# Fitting a minibinder to an Enterococcus DUF3168 protein

This site on a DUF3168 domain-containing protein from Enterococcus sets greasy side chains among amides, lysines and arginines. A binder must cover the nonpolar surface while leaving the polar groups either partnered or in water.

Target: MPQINGAFSYELLADELIAIVKKSTGLQLIESSTAGPQPDKPFFSYEVISPYIPVTIDVTDNEVFELVVSIKCHTDSSIQALNLSEQLRKYLNSFSVKVGLQNSRITLVKTTQSKKRDNFISIDYERLAGFDARFRVQDSYVDNAVIIENIELREENK

Starting binder: PRKLTDDEMVALMKSRMAEYLKQQGLPPSPEAAAAEGEDFDDMQEPYNEIFNMFFSILYRKYNQ

Computed backbone of the complex, before any changes:
């Protein structure tokens, strides 16, 4: 049952984003709350800040939901952080990336504009620029009871 | 016959969207719209919905 078990996972999205960041910038992407030493700057980090936003339009298509990932670039230079953040944001919106994501049933809905994160500028590690990316994803649930019943009826009629 | 490679799908997507956008009198991308004075962030969602529409149509056609 390959399609049933090909459902979305947060690890699938993380793996896609790691590859996208590496392809765009050559840099690492790490999860923001990872314990242990950070990579040498520059690097990107991500956080899933809204992991499940239900889509209420069509319940019969089950398992479609949206989520928001915050992506930040960490550098020693605020201008470099803005440039790298914009480079990634533009690449994320490219046809090549969007086709690849759709093959994993991930739709890019939109990104916010890159912004400096100023609330903790007195802390050296908060020299960053980042954006939020909103994705729509599909969890491939199929009602197996209905499918099995339909197959039985066809076989009996033959 | 006919699964498309990712590169073929990208090329087809670009062609179909460019034709549609030209017919609508719209810039060929959110980046081009921004160069003409539009806000890139405001243009993303409409362009991405157009992208999603063409992807769904083409994927269904070529991946049955």
């Amino acid at each position: 049952m390959p399609q049933i078990n090909g459902a979305f996972s947060y690890e699938l999205l993380a793996d896609e984003l790691i590859a996208i960041v590496k392809k765009s910038t050559g840099l690492q992407l790490i999860e923001s709350s990872t314990a242990g030493p950070q990579p040498d700057k520059p690097f990107f980090s991500y956080e899933v800040i809204s992991p499940y936003i239900p889509v209420t339009i069509d319940v019969t298509d089950n398992e479609v939901f949206e989520l928001v990932v915050s992506i930040k670039c960490h550098t020693d230079s605020s201008i470099q952080a803005l440039n790298l953040s914009e480079q990634l944001r533009k690449y994320l919106n490219s046809f090549s990336v969007k086709v690849g994501l759709q093959n994993s049933r991930i739709t890019l809905v939109k990104t916010t504009q890159s912004k400096k994160r100023d609330n903790f500028i007195s802390i050296d590690y908060e020299r960053l620029a980042g954006f939020d990316a909103r994705f729509r994803v599909q969890d491939s649930y199929v009602d197996n009871a209905v499918i099995i019943e339909n197959i039985e009826l066809r076989e009996e009629n033959k | 016959p006919r699964k498309l490679t990712d590169d073929e799908m990208v090329a087809l997507m670009k062609s179909r969207m460019a034709e549609y956008l030209k017919q609508q009198g719209l810039p060929p991308s959110p980046e081009a719209a921004a160069a003409e004075g539009e806000d890139f962030d405001d243009m993303q969602e409409p362009y991405n919905e157009i992208f999603n529409m063409f992807f769904s149509i083409l994927y269904r056609k070529y991946n049955q």

The binder's first helix lies against target Phe95 and Val99, and its third runs from that helical patch to the target strand around Val109. All structures and binding outcomes here are computed estimates, and none has been measured. Each mutant is built from, and compared with, the template, the best design so far.

## Met9 to His, Glu45 to Pro

Q: Binder Met9 touches target Val99, and Glu45 touches target Val109. Do histidine and proline here help, hurt or change nothing?

A: They hurt predicted binding badly. No reliable pose emerges. Proline may disrupt the third helix, and histidine may suit valine poorly.

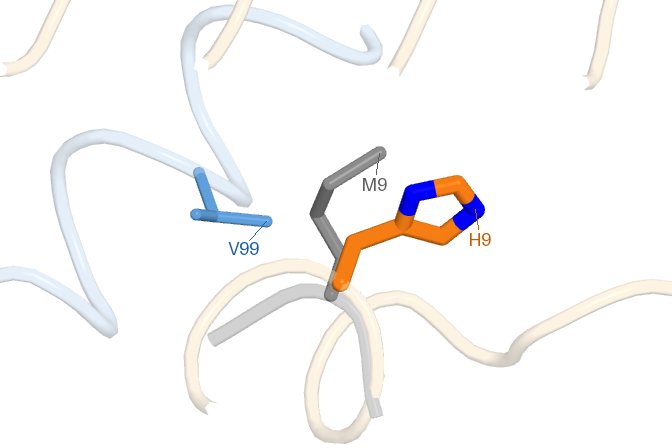
Met9 to His is overlaid near target Val99, with the old side chain gray, the new orange and the target blue. Only one of the repeated predictions is pictured each time, with dashes for its possible hydrogen bonds; a bond that most other predictions lack is treated as absent in the text.

## Asp6 to Asn, Glu36 to Gln

Q: Asp6 hydrogen-bonds to target Asn103, while Glu36 has no lasting contact. What would you expect from their amides?

A: Expect roughly unchanged binding, so the template stays. Asn6 keeps the hydrogen bond, suggesting that it needs no charge.

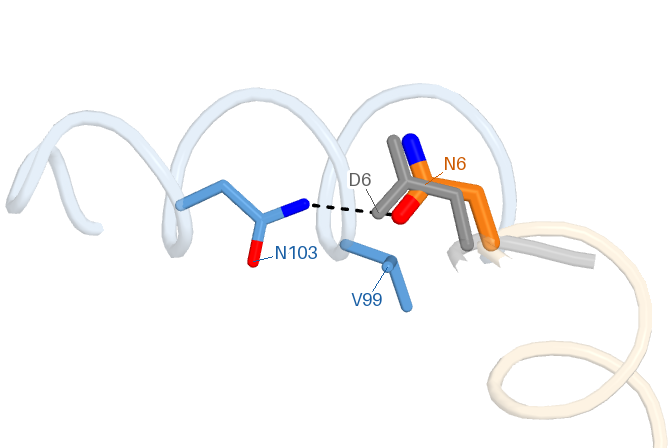
Asp6 to Asn appears beside target Val99 and Asn103.

## Asp41 to Glu, Phe55 to Tyr

Q: Asp41 grazes target Thr111, Thr112 and Gln113, and Phe55 rests on target Val99 and Gln102. What's the verdict on glutamate and tyrosine?

A: Favourable: predicted binding improves, and both join the template. Glu41 meets target Thr112 and hydrogen-bonds to Gln113's backbone. Tyr55 keeps Gln102 and trades Val99 for a hydrogen bond to target Asn103. Binder Glu45 gains a salt bridge to target Arg136, though it nears like-charged target Glu66. Extra reach, the new hydroxyl or both may be responsible.

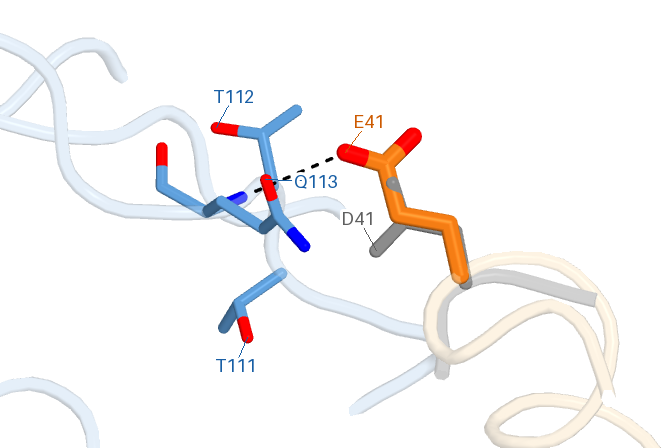
Asp41 to Glu is overlaid beside target Thr111, Thr112 and Gln113.

## Phe40 to Leu, Asn52 to Thr

Q: Phe40 leans on target Arg89, and Asn52 hydrogen-bonds to target Gln102. Rate leucine and threonine: helpful, harmful or neutral?

A: Helpful, by prediction, and both are kept. Thr52 preserves the bond, Leu40 only brushes target Gln113, and binder Gln44 loses its packing against target Thr111. These contacts do not explain the gain.

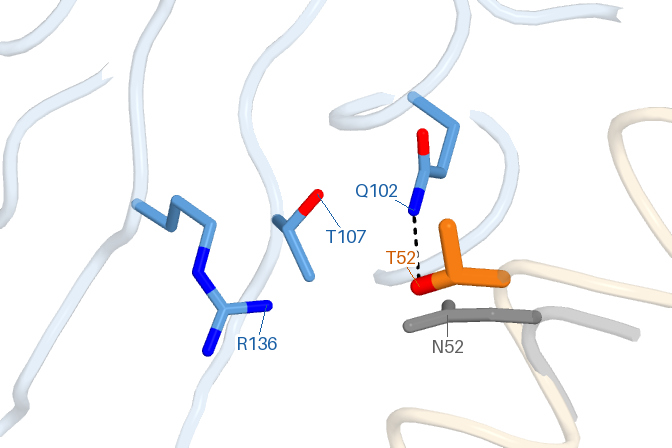
Asn52 to Thr appears with target Gln102, Thr107 and Arg136.

## Lys14 to Arg, Thr52 to Glu

Q: Lys14 lies against target Phe95, and Thr52 bonds to target Gln102. What would you expect from arginine and glutamate?

A: Expect much weaker binding. The binder shifts, neither new residue holds a contact, and binder Glu49 loses its salt bridge to target Arg136. Either larger side chain may fit the original pose poorly.

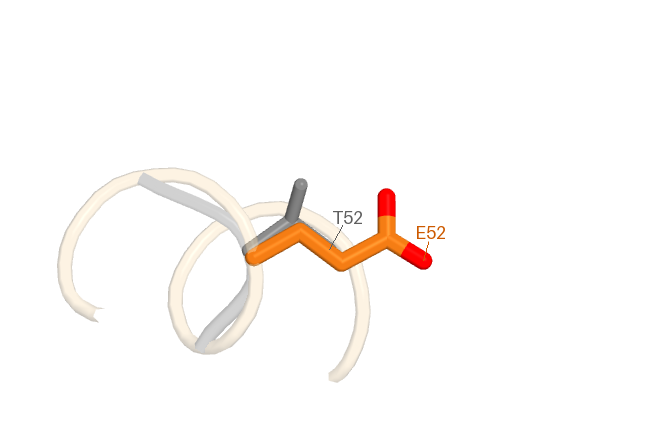
Thr52 to Glu is shown in overlay.

## Asp6 to Glu, Leu40 to Val

Q: Asp6 bonds to target Asn103, and Leu40 skims target Gln113. What's the verdict on lengthening the first and shortening the second?

A: Unfavourable, with weaker predicted binding. Glu6 loses the hydrogen bond and Val40 has no stable contact, so length may matter at either position.

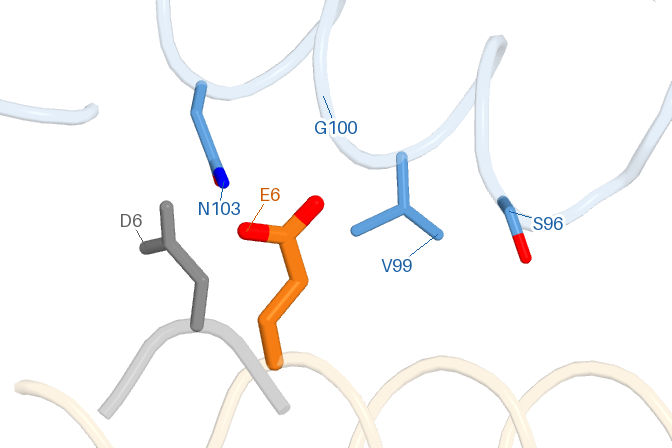
Asp6 to Glu appears with target Ser96, Val99, Gly100 and Asn103.

## Arg2 to Lys, Gln44 to Glu, Tyr55 to Phe

Q: Arg2 has no regular partner, Gln44 touches target Lys110 and hydrogen-bonds to Thr111, and Tyr55 engages target Gln102 and Asn103. Do these mutations help, hurt or neither?

A: They hurt greatly in the prediction, leaving no trustworthy pose. Phenylalanine lacks the hydroxyl that bonds to Asn103, but its share of the loss is unknown.

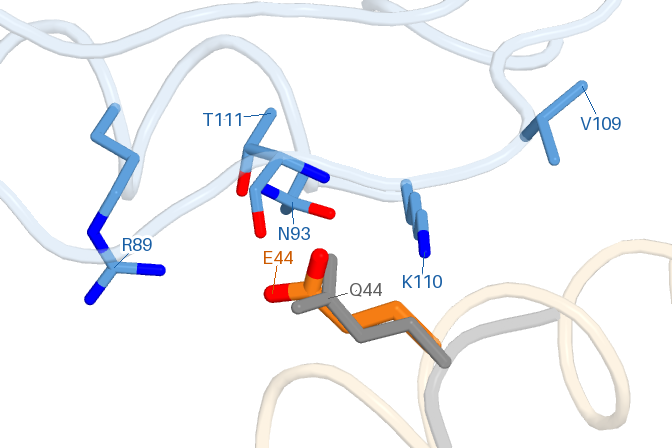
Gln44 to Glu is overlaid near target Arg89, Lys110 and Thr111.

## Gln44 to Glu, Lys61 to Leu

Q: Gln44 holds target Lys110 and Thr111, while Lys61 makes no lasting contact. What would you expect from glutamate and leucine?

A: Expect far weaker binding. The binder cannot be placed reliably. Both mutations make it more negative, but neither is isolated and the cause is unclear.

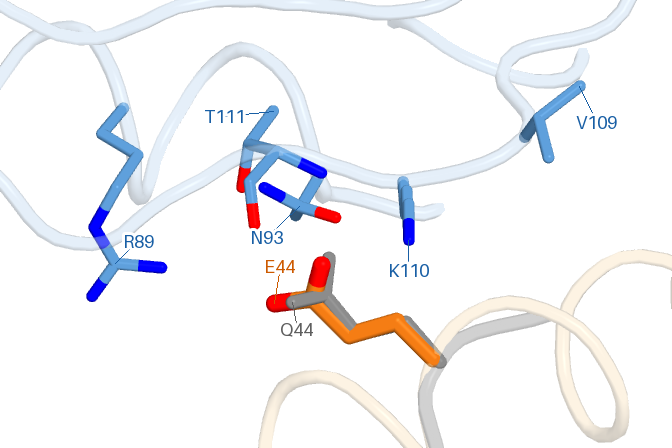
Gln44 to Glu is overlaid beside target Arg89, Val109, Lys110 and Thr111.

## Met17 to Phe, Gln44 to Met, Ser56 to Tyr

Q: Met17 touches target Phe95, Gln44 bonds to target Thr111, and Ser56 lacks a steady partner. What's the verdict on these greasier replacements?

A: Unfavourable: modelled binding weakens. Phe17 still meets Phe95, and Tyr56 hydrogen-bonds to target Gln102. Met44 lies against target Lys110 and Thr111 without glutamine's hydrogen bonds, which plausibly outweighs any gain.

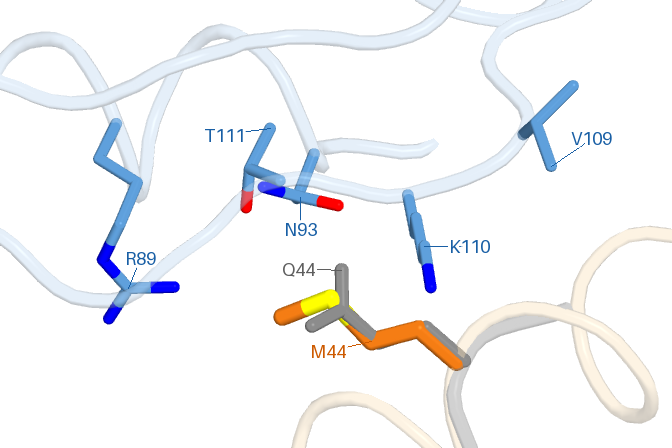
Gln44 to Met appears with target Arg89, Lys110 and Thr111.

## Leu40 to Pro, Phe54 to Tyr

Q: Leu40 grazes target Gln113, and Phe54 has no persistent contact. Rate proline and tyrosine: helpful, harmful or neutral?

A: Very harmful to predicted binding, with no dependable pose. Proline lacks a backbone amide hydrogen and may unsettle the helix, though tyrosine could contribute.

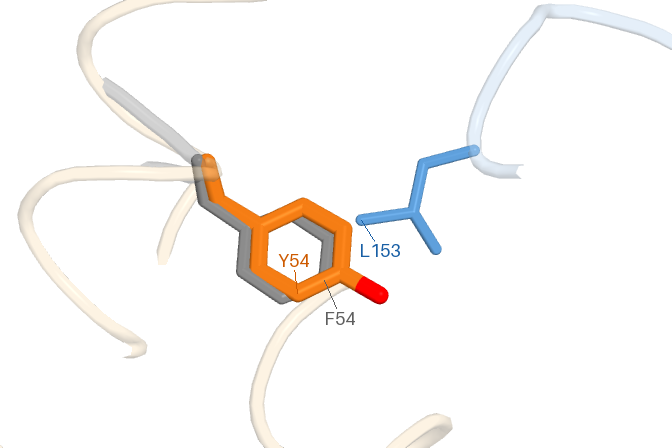
Phe54 to Tyr is overlaid near target Leu153.

## Met53 to Ser, Lys61 to Asn

Q: Neither binder residue consistently touches the target. What would you expect from serine and asparagine?

A: Expect much weaker binding. No convincing pose forms, and the contacts offer no explanation. Both replacements favour helices less, so the binder's fold may suffer.

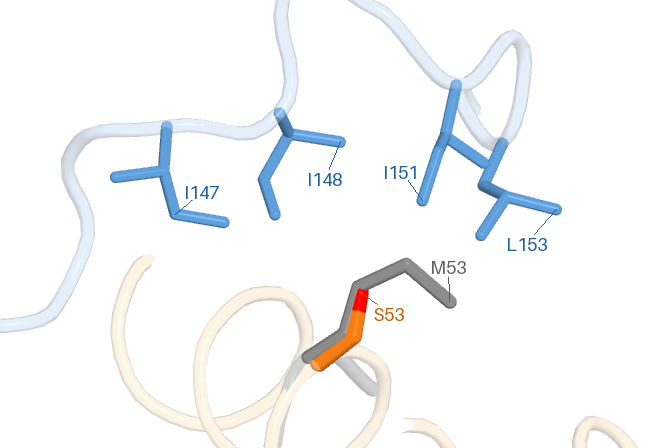
Met53 to Ser is overlaid near target Ile147, Ile148, Ile151 and Leu153.

## Gln44 to Glu, Pro46 to Leu, Tyr59 to Gln

Q: Gln44 engages target Lys110 and Thr111, while binder Pro46 and Tyr59 lack stable contacts. What's the verdict on this trio?

A: Favourable: computed binding improves, and all three enter the template. Glu44 keeps glutamine's contacts and adds a salt bridge to target Arg89. Binder Glu45 leaves target Glu66 and Arg136 to pair with Lys110, and binder Leu40 settles against target Gln113. Since Glu44 also occurs in two much poorer mutants, its context seems to matter. Removing proline may let the helix position its acids better.

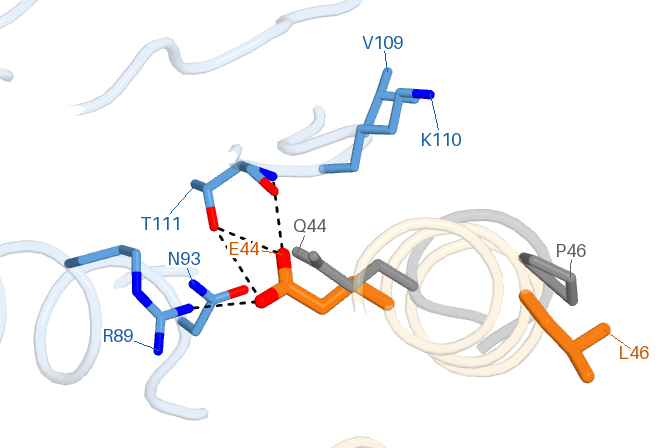
Gln44 to Glu and Pro46 to Leu appear with target Arg89, Lys110 and Thr111.

## Val10 to His, Glu41 to His

Q: Val10 nestles against target Phe95 and Val99, and Glu41 meets target Thr112. Do two histidines help, hurt or change nothing?

A: They hurt predicted binding severely, and the pose is uncertain. A bulky polar ring probably suits valine's greasy niche poorly, although losing Glu41 may also matter.

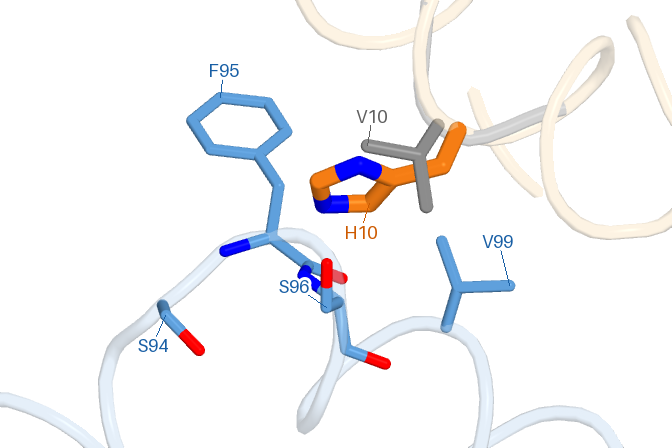
Val10 to His is overlaid near target Phe95 and Val99.

## Phe51 to Asp, Tyr55 to Ser

Q: Phe51 covers target Phe95, Lys98 and Val99, and Tyr55 reaches target Gln102 and Asn103. What would you expect from these small polar substitutes?

A: Expect far weaker binding. No reliable complex emerges. Removing both rings probably strips away central packing, and aspartate is costly to bury.

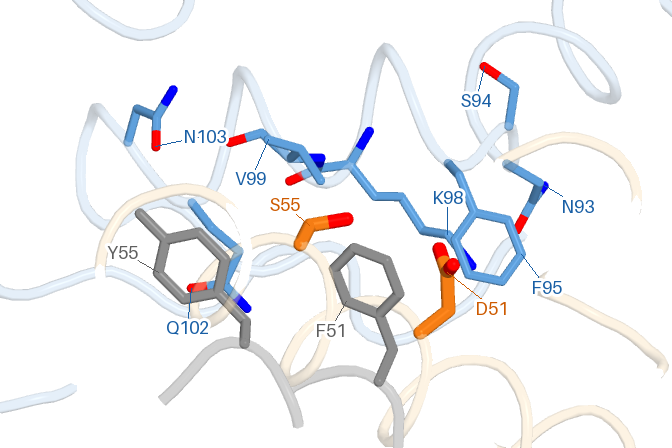
Phe51 to Asp and Tyr55 to Ser are overlaid near target Phe95, Lys98, Val99, Gln102 and Asn103.

## Glu41 to Asp, Glu45 to Lys

Q: Glu41 touches target Thr112, while Glu45 rests on target Val109 and pairs with Lys110. What's the verdict on aspartate and lysine?

A: Strongly unfavourable for predicted binding, with no settled pose. Lys45 probably repels Lys110, and the shorter Asp41 may lose reach.

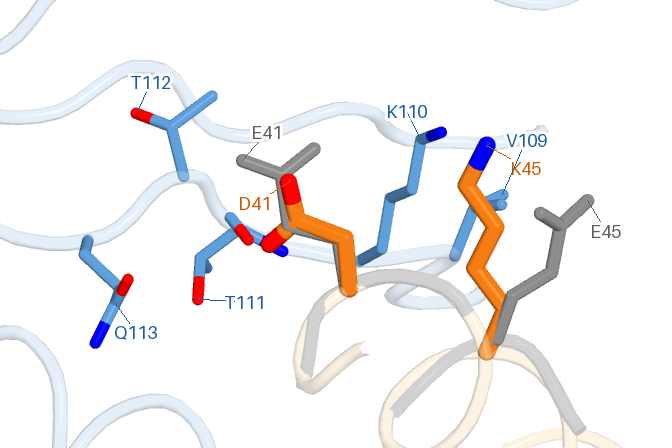
Glu41 to Asp and Glu45 to Lys are overlaid along target Val109 through Gln113.

## Lys14 to Met, Glu45 to Arg

Q: Lys14 lies on target Phe95, and Glu45 pairs with target Lys110. Rate methionine and arginine: helpful, harmful or neutral?

A: Very harmful, as modelled. The binder moves, Met14 holds no contact, and Arg45 sits near positive Lys110. Repulsion again seems likely, though Met14 may share the blame.

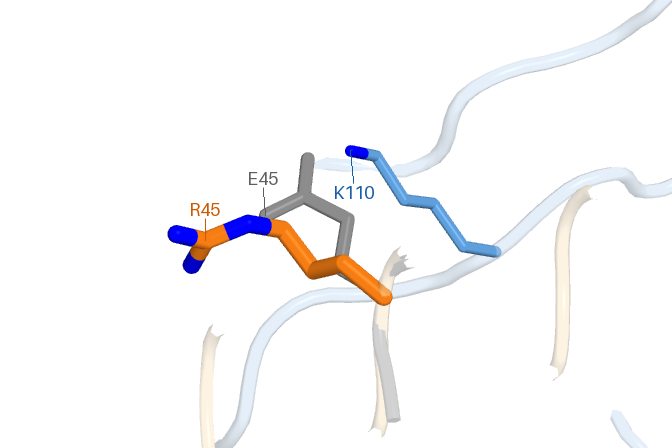
Glu45 to Arg is overlaid beside target Lys110.

## What this target wants

The best design carries Phe40 to Leu, Asp41 to Glu, Gln44 to Glu, Pro46 to Leu, Asn52 to Thr, Phe55 to Tyr and Tyr59 to Gln. Its predicted binding is far better than the starting binder's, and its interface is confidently modelled.

Final binder: PRKLTDDEMVALMKSRMAEYLKQQGLPPSPEAAAAEGEDLEDMEELYNEIFTMFYSILQRKYNQ

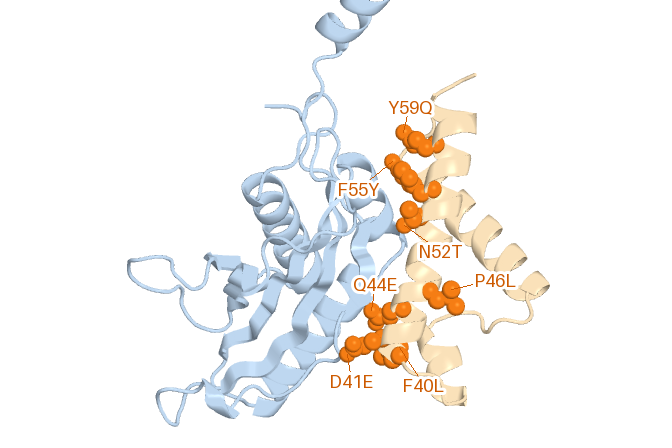
The final complex shows the target in pale blue, the binder in pale orange and the mutated side chains as orange spheres.

The predictions favour nonpolar cover for target Phe95 and Val99, supplied by binder Met9, Val10, Met13, Met17, Phe51 and probably the hydrocarbon stem of Lys14. Around that patch they favour hydrogen-bonding side chains of suitable reach: Asp or Asn at 6 and Tyr at 55 for target Asn103, Thr at 52 for target Gln102, and Asn at 48, never varied, for target Lys98 and the strand backbone.

They also favour glutamates along the third helix, with 44, 45 and 49 pairing with target Arg89, Lys110 and Arg136 respectively. Glu44 additionally hydrogen-bonds to target Thr111, and Glu41 reaches target Thr112.

The predictions disfavour positive charge at 45, polar replacements against the greasy patch, and helix-weakening residues in the third helix, even away from the interface. Because every mutant combines mutations, these preferences for single positions remain inferences.